Reading a nanobody interface on a UPF0235 protein

The surface this nanobody covers is made mostly of two short helical stretches and the loops beside them, where nonpolar side chains lie among exposed backbone groups and a few charges. It belongs to the target, UPF0235 protein E6K63_04520 from Nitrospirota. Every structure and every change in binding described here is a computer prediction, with nothing measured in the lab.

Target sequence: MSRSSVRDSPEGAVLTVQVQPKAARTEYMGTHGDALKFRVAAPPVEGAANEALRSFLAQRFGLSKGAVVVRAGLASRRKQVLLTGVPASLVRDVLPDRPSRSESRGGNRLRDTAV

Starting nanobody: QVQLVESGGGVVQAGGSLRLSCAASGSTSGIRYMAWYRQAPGNVRRLVAAINMDTGRGNYEDSVRGRFTISRDNAENTVSLQMNSLKPEDTAIYYCNVHQYDSVARVWRKSWGQGTQVTVSS

In silico complex, binder last:
């Protein structure tokens, strides 16, 4: 089943993203509805969140920052982002619907251990 | 349509190193990314590292960052994965993968190699 959060275009993959500013670090949070959710280490001012998102995606896909283009939603938490030259199928592998929880967990903290 | 041949797998002691290689041949136009995935027994195939064939820049899953290096051979549509400081949890079948844009058919295509076994003993 295809989700509308990532689609192919001739220029590359177009992502629907949702951005949450004021995080301690920039990280991908998985699919929320029809969008890929990111927390960004940026103040809640226009431009700062876009720059943090562009830098994160450029690094994740081996792109220059110029190849990551916020196509719509420059002033909105919900954005359309082009990843130039990147296929949607690679995006789905790099940014899976449900990222692994092992990065945030240490030891044997089981049932209630969301920290 | 594109053929991928992996090599370099084997058995190695923990702390050791291996270098995997993957060569693409056949219909190789439009290759944009090459990547390594791995699949441990009972698990799904997961991305390990990908390299942008235009920029030469790689990205890595967190568990291998700093230990593994993906690199390309400029003219040969070949990718290598240098794996250092190997751990038993790196044991898996490693698969080469390519993403290419077919500009005639105007579609993205994804192709897989046959896989090469890496076994890290403690």
């Amino acid at each position: 089943m295809s989700r509308s959060s990532v689609r192919d275009s001739p220029e590359g993959a177009v992502l629907t993203v949702q951005v949450q500013p004021k995080a301690a670090r920039t990280e991908y949070m998985g699919t929320h509805g029809d969008a890929l959710k990111f927390r960004v280490a940026a103040p809640p001012v226009e431009g700062a969140a876009n720059e943090a998102l562009r830098s994160f995606l450029a690094q994740r896909f081996g792109l220059s920052k110029g190849a990551v283009v916020v196509r719509a939603g420059l002033a909105s938490r919900r954005k359309q982002v082009l990843l130039t030259g990147v296929p949607a199928s690679l995006v789905r592998d790099v940014l899976p619907d449900r990222p692994s929880r092992s990065e945030s967990r240490g030891g044997n903290r089981l049932r209630d251990t969301a920290v | 349509q594109v053929q991928l041949v992996e090599s370099g797998g084997g058995v190695v002691q923990a702390g050791g190193s291996l270098r995997l290689s993957c060569a693409a041949s056949g219909s190789t136009s439009g290759i944009r990314y090459m990547a390594w995935y791995r699949q441990a027994p009972g698990n799904v195939r997961r991305l390990v590292a990908a390299i942008n064939m235009d920029t030469g820049r790689g990205n890595y899953e967190d568990s291998v960052r700093g230990r593994f290096t993906i690199s390309r051979d400029n003219a040969e549509n070949t990718v290598s994965l240098q794996m250092n400081s190997l751990k038993p949890e790196d044991t898996a079948i490693y698969y080469c993968n390519v993403h290419q844009y077919d500009s005639v058919a105007r579609v993205w295509r994804k192709s897989w190699g046959q896989g090469t076994q890496v076994t890290v003993s403690s």

Residues are numbered sequentially along each chain, with no antibody numbering scheme. On the target, Arg60 and Phe61 end one helix and lead into a loop at Gly62 and Leu63. A second loop, Gly85 to Pro87, runs into the helix bearing Ser89, Leu90, Asp93 and Val94. The binder meets this surface with its three variable loops, CDR1 to CDR3, and with framework residues Tyr37 and Leu47. Each round mutates the best design so far, called the parent, and is compared with it.

Problem: Round 1 changes the binder's arginine 32 to lysine in CDR1, and arginine 109 to lysine and lysine 110 to glutamine in CDR3. How does the variant rank?

Solution: It ranks far worse, with no reliable pose. In the parent, Arg32 only grazes the target's Gly85, Arg109 has no steady partner, and Lys110 forms a salt bridge with the target's Asp93. Neutral glutamine cannot form that bridge, but the three mutations cannot be judged separately.

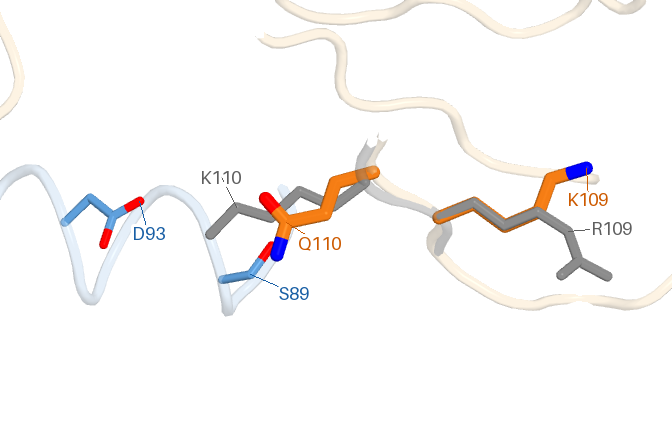
Lysine 110 to glutamine and arginine 109 to lysine, overlaid on the parent's pose near the target's Ser89 and Asp93, with old side chains gray, new ones orange and target residues blue. Here and below, any dashes link polar atoms that lie close in one sampled model; a bond that most other predictions lack is treated as absent in the text.

Problem: What follows in round 2 from changing the binder's tyrosine 33 to tryptophan, in CDR1?

Solution: The variant ranks better and becomes the parent. Tyr33 hydrogen-bonds to the backbone of the target's Phe61 and lies against Phe61, Val86, Pro87 and Leu90. Tryptophan keeps the last three contacts and bonds to the Gly85 backbone instead, while the binder's Asn52 loses its packing against Gly62. Both rings can cover nonpolar surface while donating a hydrogen bond, which probably suits this patch.

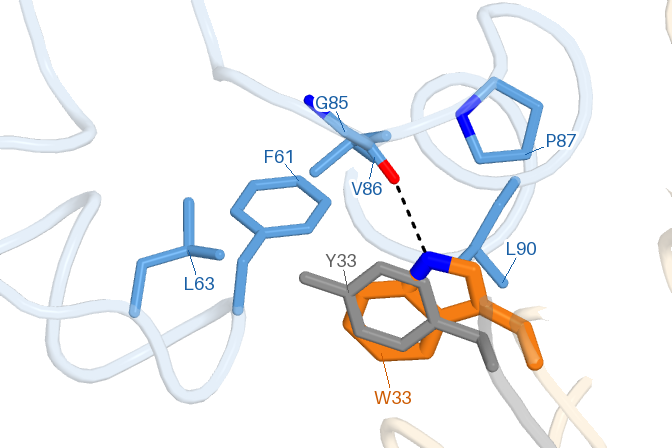
Tyrosine 33 to tryptophan, beside the target's Phe61, Gly85, Val86, Pro87 and Leu90.

Problem: Round 3 takes asparagine 52 to histidine, glycine 56 to arginine and glycine 58 to leucine, all in the binder's CDR2. What is the result?

Solution: This design scores far below the parent, and its pose shifts. Asn52 lightly touches the target's Gly62 and Leu63, whereas histidine finds no steady contact. The glycines have no steady partners, and their replacements merely brush the target's tail around Asp112. Bulkier residues may disturb the loop's shape.

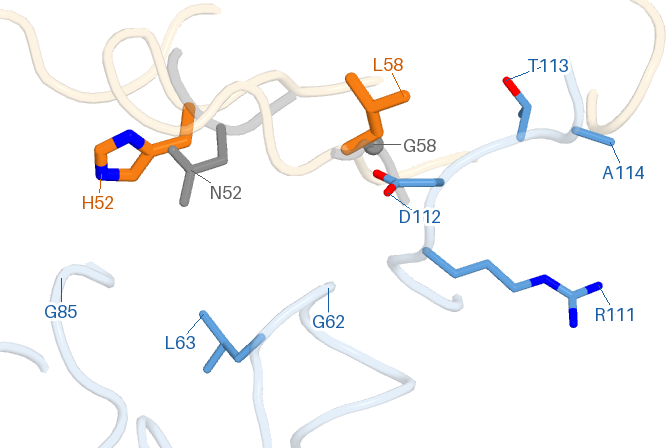
Glycine 58 to leucine and asparagine 52 to histidine, with the target's Gly62, Leu63 and Arg111 to Ala114.

Problem: How does round 4 fare with the binder's tryptophan 33 changed to glutamine?

Solution: Far worse than the parent, and no dependable pose emerges. Glutamine can donate a hydrogen bond, as tryptophan does to the target's Gly85, but it has no ring to lay over Val86, Pro87 and Leu90. This lone mutation suggests that hydrogen-bonding ability is not enough here.

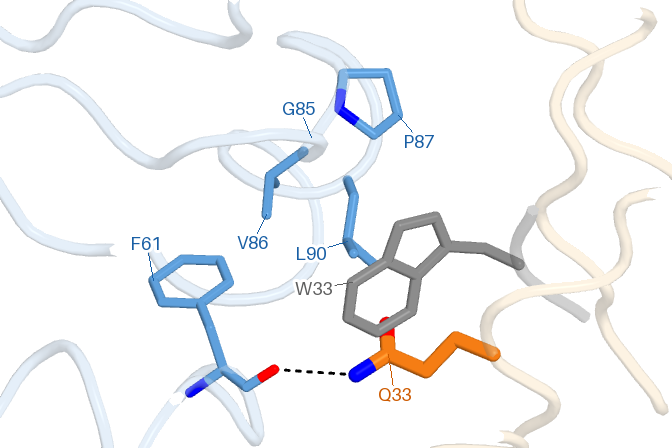
Tryptophan 33 to glutamine, near the target's Gly85, Val86, Pro87 and Leu90.

Problem: In round 5, the binder's arginine 57 goes to valine in CDR2 and histidine 99 to phenylalanine in CDR3. Where does this place it?

Solution: It ranks about level with the parent, which stays. Valine rests on the target's Gly62 as arginine does. Phenylalanine keeps histidine's contacts with Pro87 and Leu90 and touches Ser89, but cannot hydrogen-bond to it. The pose shifts, the binder's Lys110 pairs with Asp93, and its Arg65 nears the target's like-charged Arg60. Gains and losses may cancel.

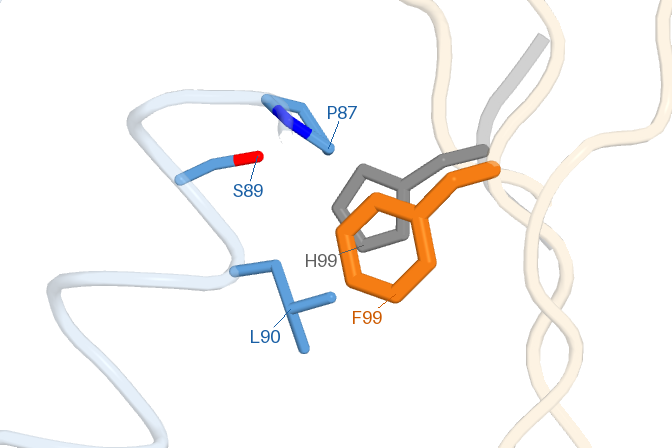
Histidine 99 to phenylalanine, with the target's Pro87, Ser89 and Leu90.

Problem: Round 6 combines asparagine 59 to leucine in CDR2 with histidine 99 to phenylalanine and tryptophan 108 to glutamine in CDR3. How does the binder compare?

Solution: The ranking hardly moves. Leu59 trades the target's Arg60 for Phe61 and Leu110, and Phe99 again sits against Pro87, Ser89 and Leu90. Gln108 keeps tryptophan's contacts with Asp8 and Pro87 but loses Gly85. The binder's Arg57 gains a salt bridge to Asp112, while its Leu47 leaves Val94. Position 108 seems able to do without a ring, at least in this company.

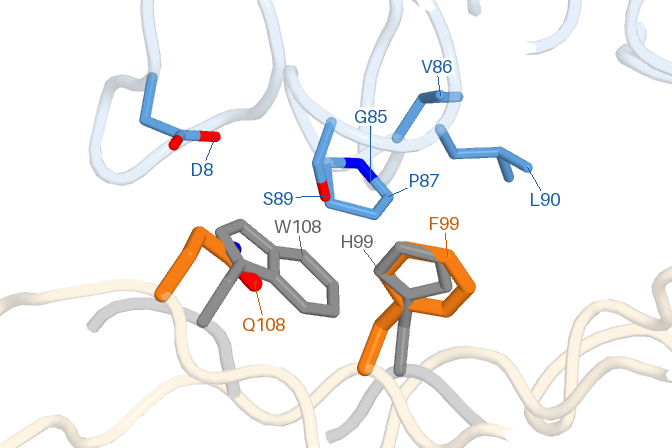
Histidine 99 to phenylalanine and tryptophan 108 to glutamine, by the target's Asp8, Gly85, Pro87, Ser89 and Leu90.

Problem: What do arginine 57 to serine, glycine 58 to lysine and histidine 99 to phenylalanine do for the binder in round 7?

Solution: Together they score below the parent. Ser57 stays on the target's Gly62 and adds a bond to its backbone, Lys58 finds no steady partner, and Phe99 sits as in round 6. The pose shifts: the binder's Asn59 reaches Val94 and its Lys110 bridges to Asp93, but Trp33 loses Pro87. That loss may outweigh the new contacts.

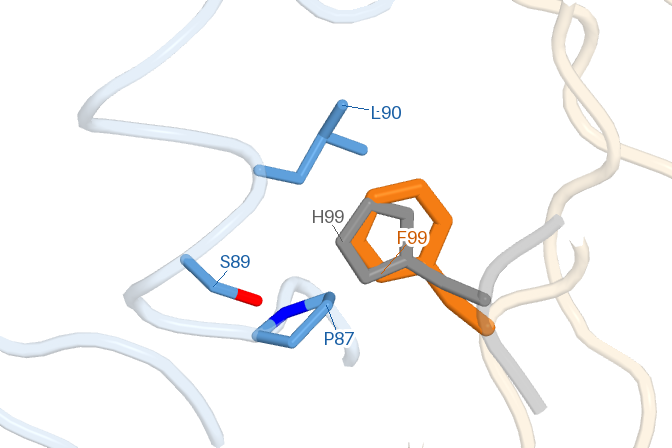
Histidine 99 to phenylalanine, next to the target's Pro87, Ser89 and Leu90.

Problem: Round 8 changes the binder's asparagine 59 to valine and tryptophan 108 to phenylalanine. What happens?

Solution: Variant and parent rank about the same, so neither mutation is kept. Valine retains the contact with the target's Arg60 and adds Phe61. The smaller ring at 108 holds Gly85 and Pro87 and exchanges Asp8 for Val86, while the binder's Tyr101 gains a bond to the Pro10 backbone. Both positions appear to have some latitude.

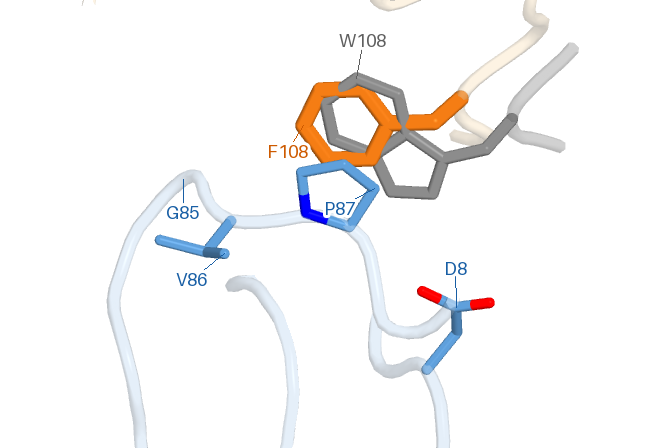
Tryptophan 108 to phenylalanine, with the target's Asp8, Gly85, Val86 and Pro87.

Problem: How does the binder rank in round 9, with tryptophan 33 to arginine and lysine 110 to valine?

Solution: It falls far below the parent, and its placement is uncertain. Lys110 only skims the target's Ser89 in this parent, whereas Trp33 covers Val86, Pro87 and Leu90. A charge on that nonpolar patch is the likelier cause, though it is not tested alone.

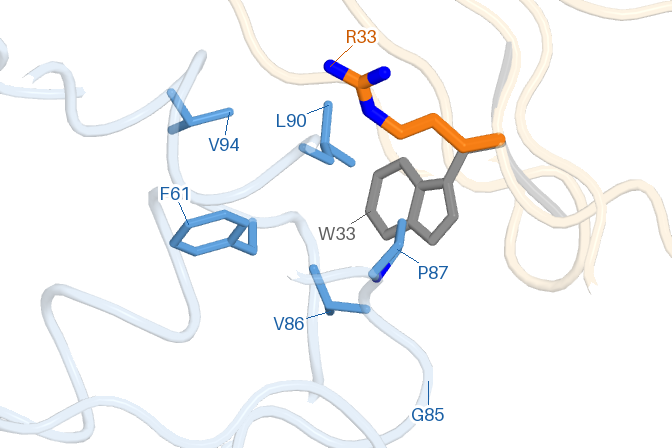
Tryptophan 33 to arginine, overlaid on the parent's pose near the target's Gly85, Val86, Pro87 and Leu90.

Problem: Round 10 brings tryptophan 33 to leucine, glycine 56 to isoleucine and glycine 58 to glutamine. Where does the binder land?

Solution: It ranks far worse, without a trustworthy pose. Leucine is nonpolar, but lacks tryptophan's broad face and its hydrogen bond to the target's Gly85. Replacing the glycines, which have no steady target contacts, could also strain CDR2.

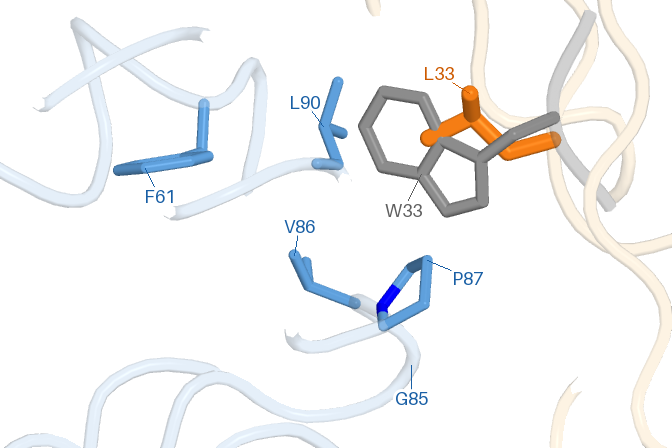
Tryptophan 33 to leucine, beside the target's Gly85, Val86, Pro87 and Leu90.

Problem: Round 11 changes histidine 99 to phenylalanine, tyrosine 101 to tryptophan and lysine 110 to glutamate in the binder's CDR3. What is the outcome?

Solution: The design scores above the parent, and all three mutations carry forward. Phe99 keeps the target's Pro87 and Leu90 but gives up the bond to Ser89. Trp101 brushes Pro10, where tyrosine has no steady contact, and Glu110 grazes Ser89 as lysine does. The binder's Trp33 gains Leu63, and its Arg65 approaches the like-charged Arg60. These small changes do not clearly explain the gain, and Phe99 brings none in its earlier combinations.

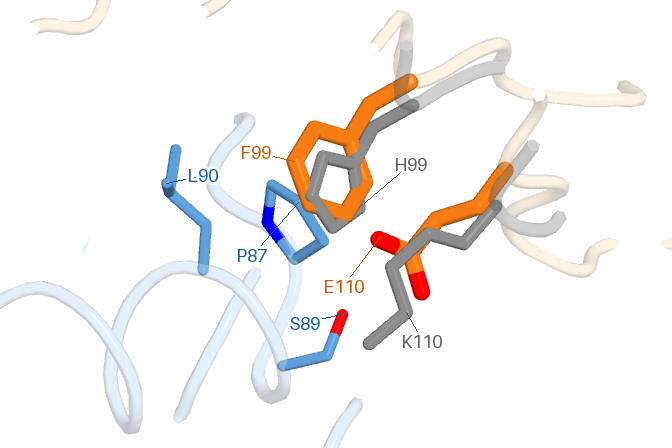
Histidine 99 to phenylalanine and lysine 110 to glutamate, with the target's Pro87, Ser89 and Leu90.

Problem: In round 12, the binder's threonine 55 goes to tyrosine in CDR2 and phenylalanine 99 to leucine. How does it compare?

Solution: It ranks worse. Thr55 hydrogen-bonds to the backbone of the target's Gly62, whereas tyrosine leans on Leu63. Leu99 still meets Pro87 and Leu90. As the pose shifts, the binder's Asn59 touches Phe61 but loses its bond to the Arg60 backbone. The added packing may not repay the lost hydrogen bonds.

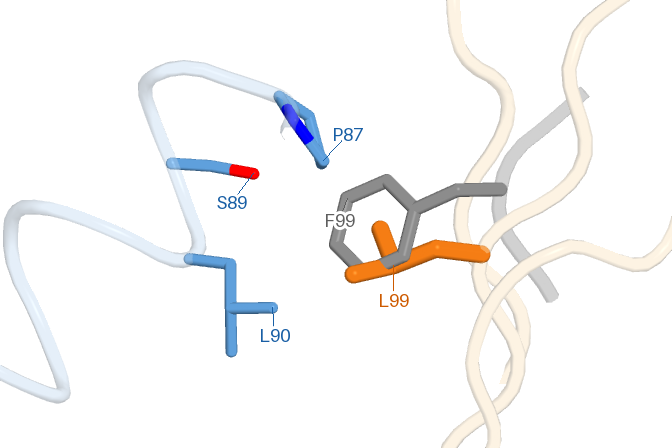
Phenylalanine 99 to leucine, by the target's Pro87, Ser89 and Leu90.

Problem: What comes of the binder's asparagine 52 to aspartate, arginine 57 to lysine and phenylalanine 99 to tyrosine in round 13?

Solution: The variant scores far below the parent and has no convincing pose. In the parent, Asn52 lies near the target's Gly62, and Arg57 rests on it while bonding to the Leu63 backbone. Aspartate could be repelled by backbone carbonyls there, and tyrosine adds a hydroxyl near Pro87 and Leu90. No single cause is isolated.

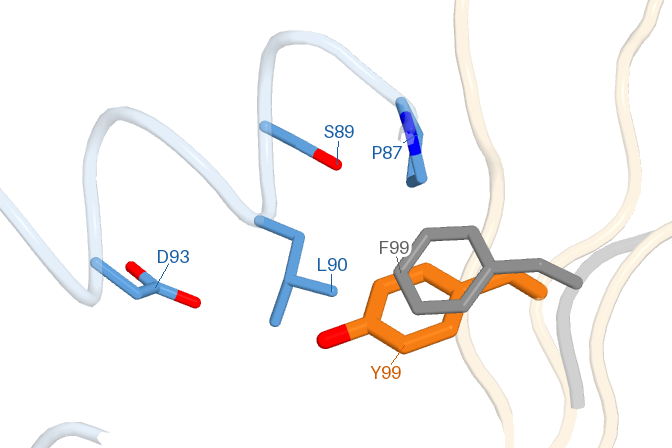
Phenylalanine 99 to tyrosine, with the target's Pro87, Ser89, Leu90 and Asp93.

Problem: Round 14 changes only the binder's tryptophan 33 to serine. How does it do?

Solution: It ranks worse and adopts a different pose. Tryptophan's contacts with the target's Leu63, Val86 and Leu90 vanish along with its bond to Gly85, and serine bonds to the Asp93 backbone instead. The ring apparently helps set where the nanobody sits.

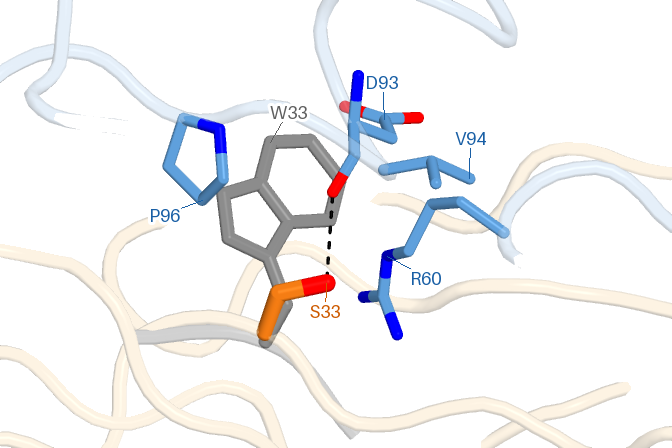
Tryptophan 33 to serine, with the parent overlaid on the variant's pose near the target's Arg60, Asp93, Val94 and Pro96.

Problem: Where do asparagine 59 to tyrosine, phenylalanine 99 to leucine and glutamate 110 to aspartate leave the binder in round 15?

Solution: Below the parent. Tyr59 touches the target's Arg60 and Val94 but lacks asparagine's bond to the Arg60 backbone. Leu99 keeps Pro87 and Leu90, while the shorter Asp110 has no steady contact with Ser89. The binder's Trp33 loses Leu63, and its Arg65 moves away from Arg60. Several small losses may add up despite that eased repulsion.

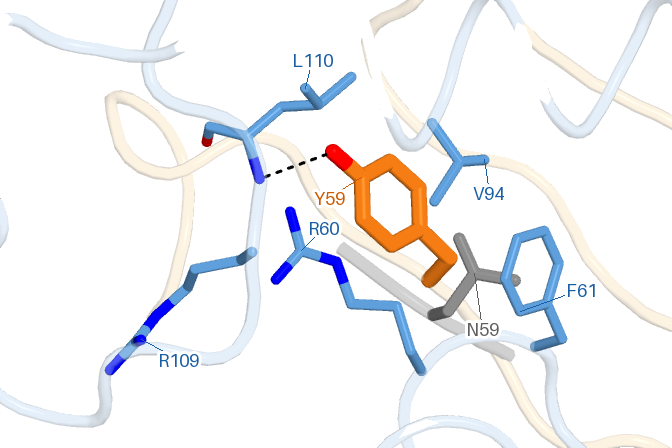
Asparagine 59 to tyrosine, near the target's Arg60, Phe61 and Val94.

Problem: Round 16 takes the binder's asparagine 52 to leucine, phenylalanine 99 to tryptophan and tryptophan 101 to leucine. What is the result?

Solution: It ranks far worse, and the prediction cannot place it reliably. Leucine offers no polar group to the target's Gly62 loop, and tryptophan may crowd Pro87 and Leu90. Trp101 has only a light touch on Pro10 to lose. As in rounds 3 and 13, replacing Asn52 accompanies a large drop, though never as the sole mutation.

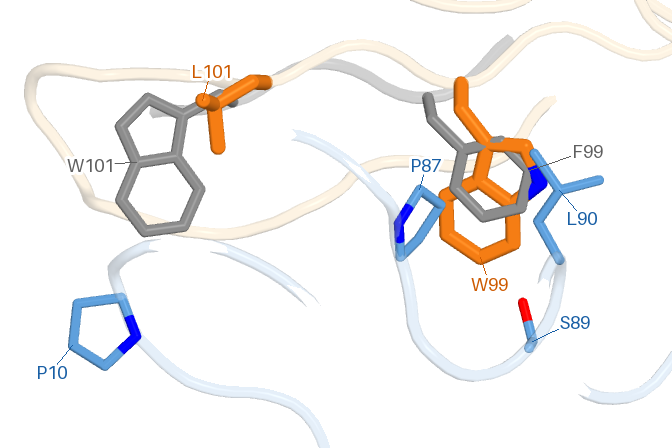
Phenylalanine 99 to tryptophan and tryptophan 101 to leucine, with the target's Pro10, Pro87, Ser89 and Leu90.

Problem: How does round 17 rank, with the binder's arginine 57 to serine, asparagine 59 to serine and phenylalanine 99 to leucine?

Solution: This variant scores below the parent, in a shifted pose. Ser57 keeps the target's Gly62 but loses the bond to Leu63. Ser59 preserves the Arg60 backbone bond, with its packing moved to Val115, and Leu99 holds only Pro87. The binder's Trp33 and Arg65 again leave Leu63 and Arg60, respectively. The smaller side chains probably fill the interface less well.

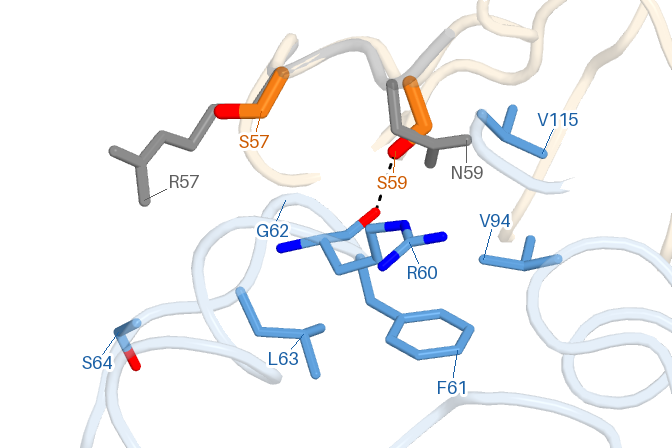
Asparagine 59 to serine and arginine 57 to serine, beside the target's Arg60, Gly62, Leu63 and Val115.

Problem: Round 18 changes the binder's arginine 32 to glutamine, tryptophan 33 to arginine and tryptophan 101 to valine. What follows?

Solution: The design ranks far worse, with no settled pose. Arg32 has no steady contact in the parent, and Trp101 just reaches the target's Pro10. As in round 9, suspicion falls on exchanging the ring over Val86 and Leu90 for a charged chain.

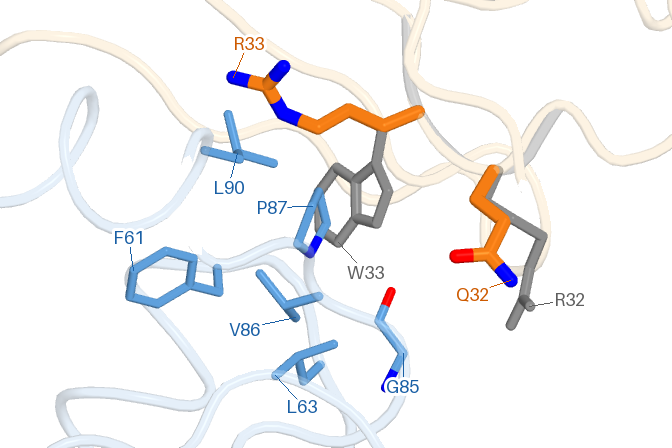
Tryptophan 33 to arginine and arginine 32 to glutamine, overlaid on the parent's pose near the target's Leu63, Gly85, Val86 and Leu90.

Problem: In round 19, the binder's tryptophan 33 goes to tyrosine and glycine 56 to asparagine. How does it compare?

Solution: It scores above the parent, and both mutations are kept. Tyrosine gives up the target's Leu63 and Gly85, bonds to the Phe61 backbone, and covers Phe61, Val86, Pro87 and Leu90. Asn56, like glycine, has no steady contact, but the binder's Asn52 now rests against Gly62 and its Glu110 hydrogen-bonds to Ser89. Since tryptophan ranks better in round 2, either the preferred ring depends on its surroundings or Asn56 helps indirectly.

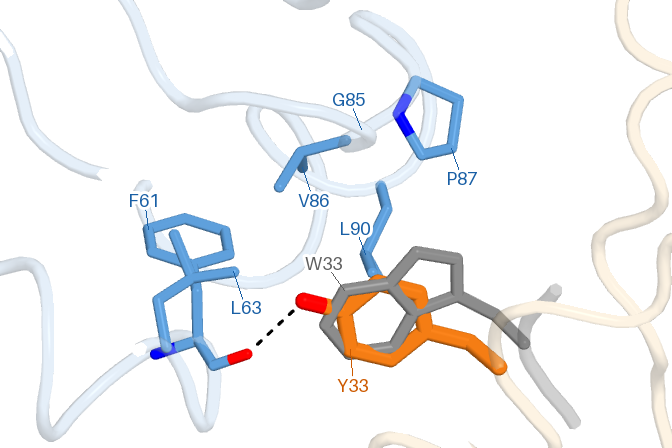
Tryptophan 33 to tyrosine, with the target's Phe61, Leu63, Gly85, Val86, Pro87 and Leu90.

The round 19 design is the best overall, ranking far better than the start with a confidently predicted interface. Its net mutations are glycine 56 to asparagine, histidine 99 to phenylalanine, tyrosine 101 to tryptophan and lysine 110 to glutamate.

Final nanobody: QVQLVESGGGVVQAGGSLRLSCAASGSTSGIRYMAWYRQAPGNVRRLVAAINMDTNRGNYEDSVRGRFTISRDNAENTVSLQMNSLKPEDTAIYYCNVFQWDSVARVWRESWGQGTQVTVSS

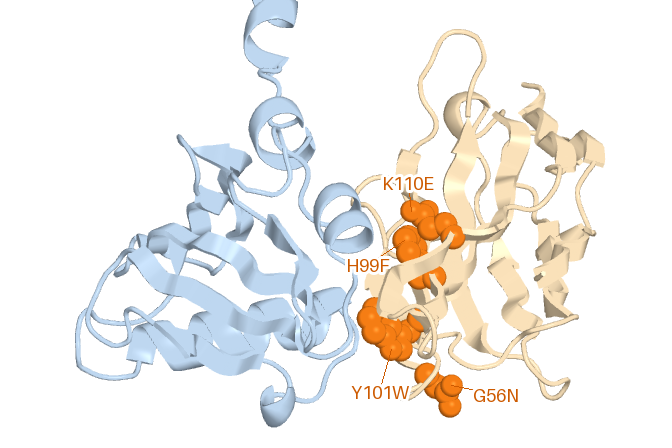
The whole final complex, with the target pale blue, the binder pale orange and side chains that differ from the start as orange spheres.

Above all, the predictions favor an aromatic hydrogen-bond donor, tyrosine or tryptophan, at binder position 33, over the target's Val86, Pro87 and Leu90. Phe99 extends that cover, and Trp108 lies along Gly85 to Pro87, though 108 accepts other residues. Along the target's Arg60 to Leu63 backbone, they favor polar partners at binder positions 52, 55, 57 and 59, with some freedom at the last two. In the final model, the binder's Tyr37 bonds to Asp93, Leu47 meets Asp93 and Val94, and Asp62 pairs with the target's Arg101, though none of these is varied. The binder's Glu110 bonds to Ser89, and a salt bridge from that position to Asp93 appears dispensable.

The predictions disfavor a nonaromatic residue at binder position 33. With less certainty, because these mutations always come in company, they also argue against replacing Asn52 or Gly58 and against leucine, tyrosine or tryptophan at 99.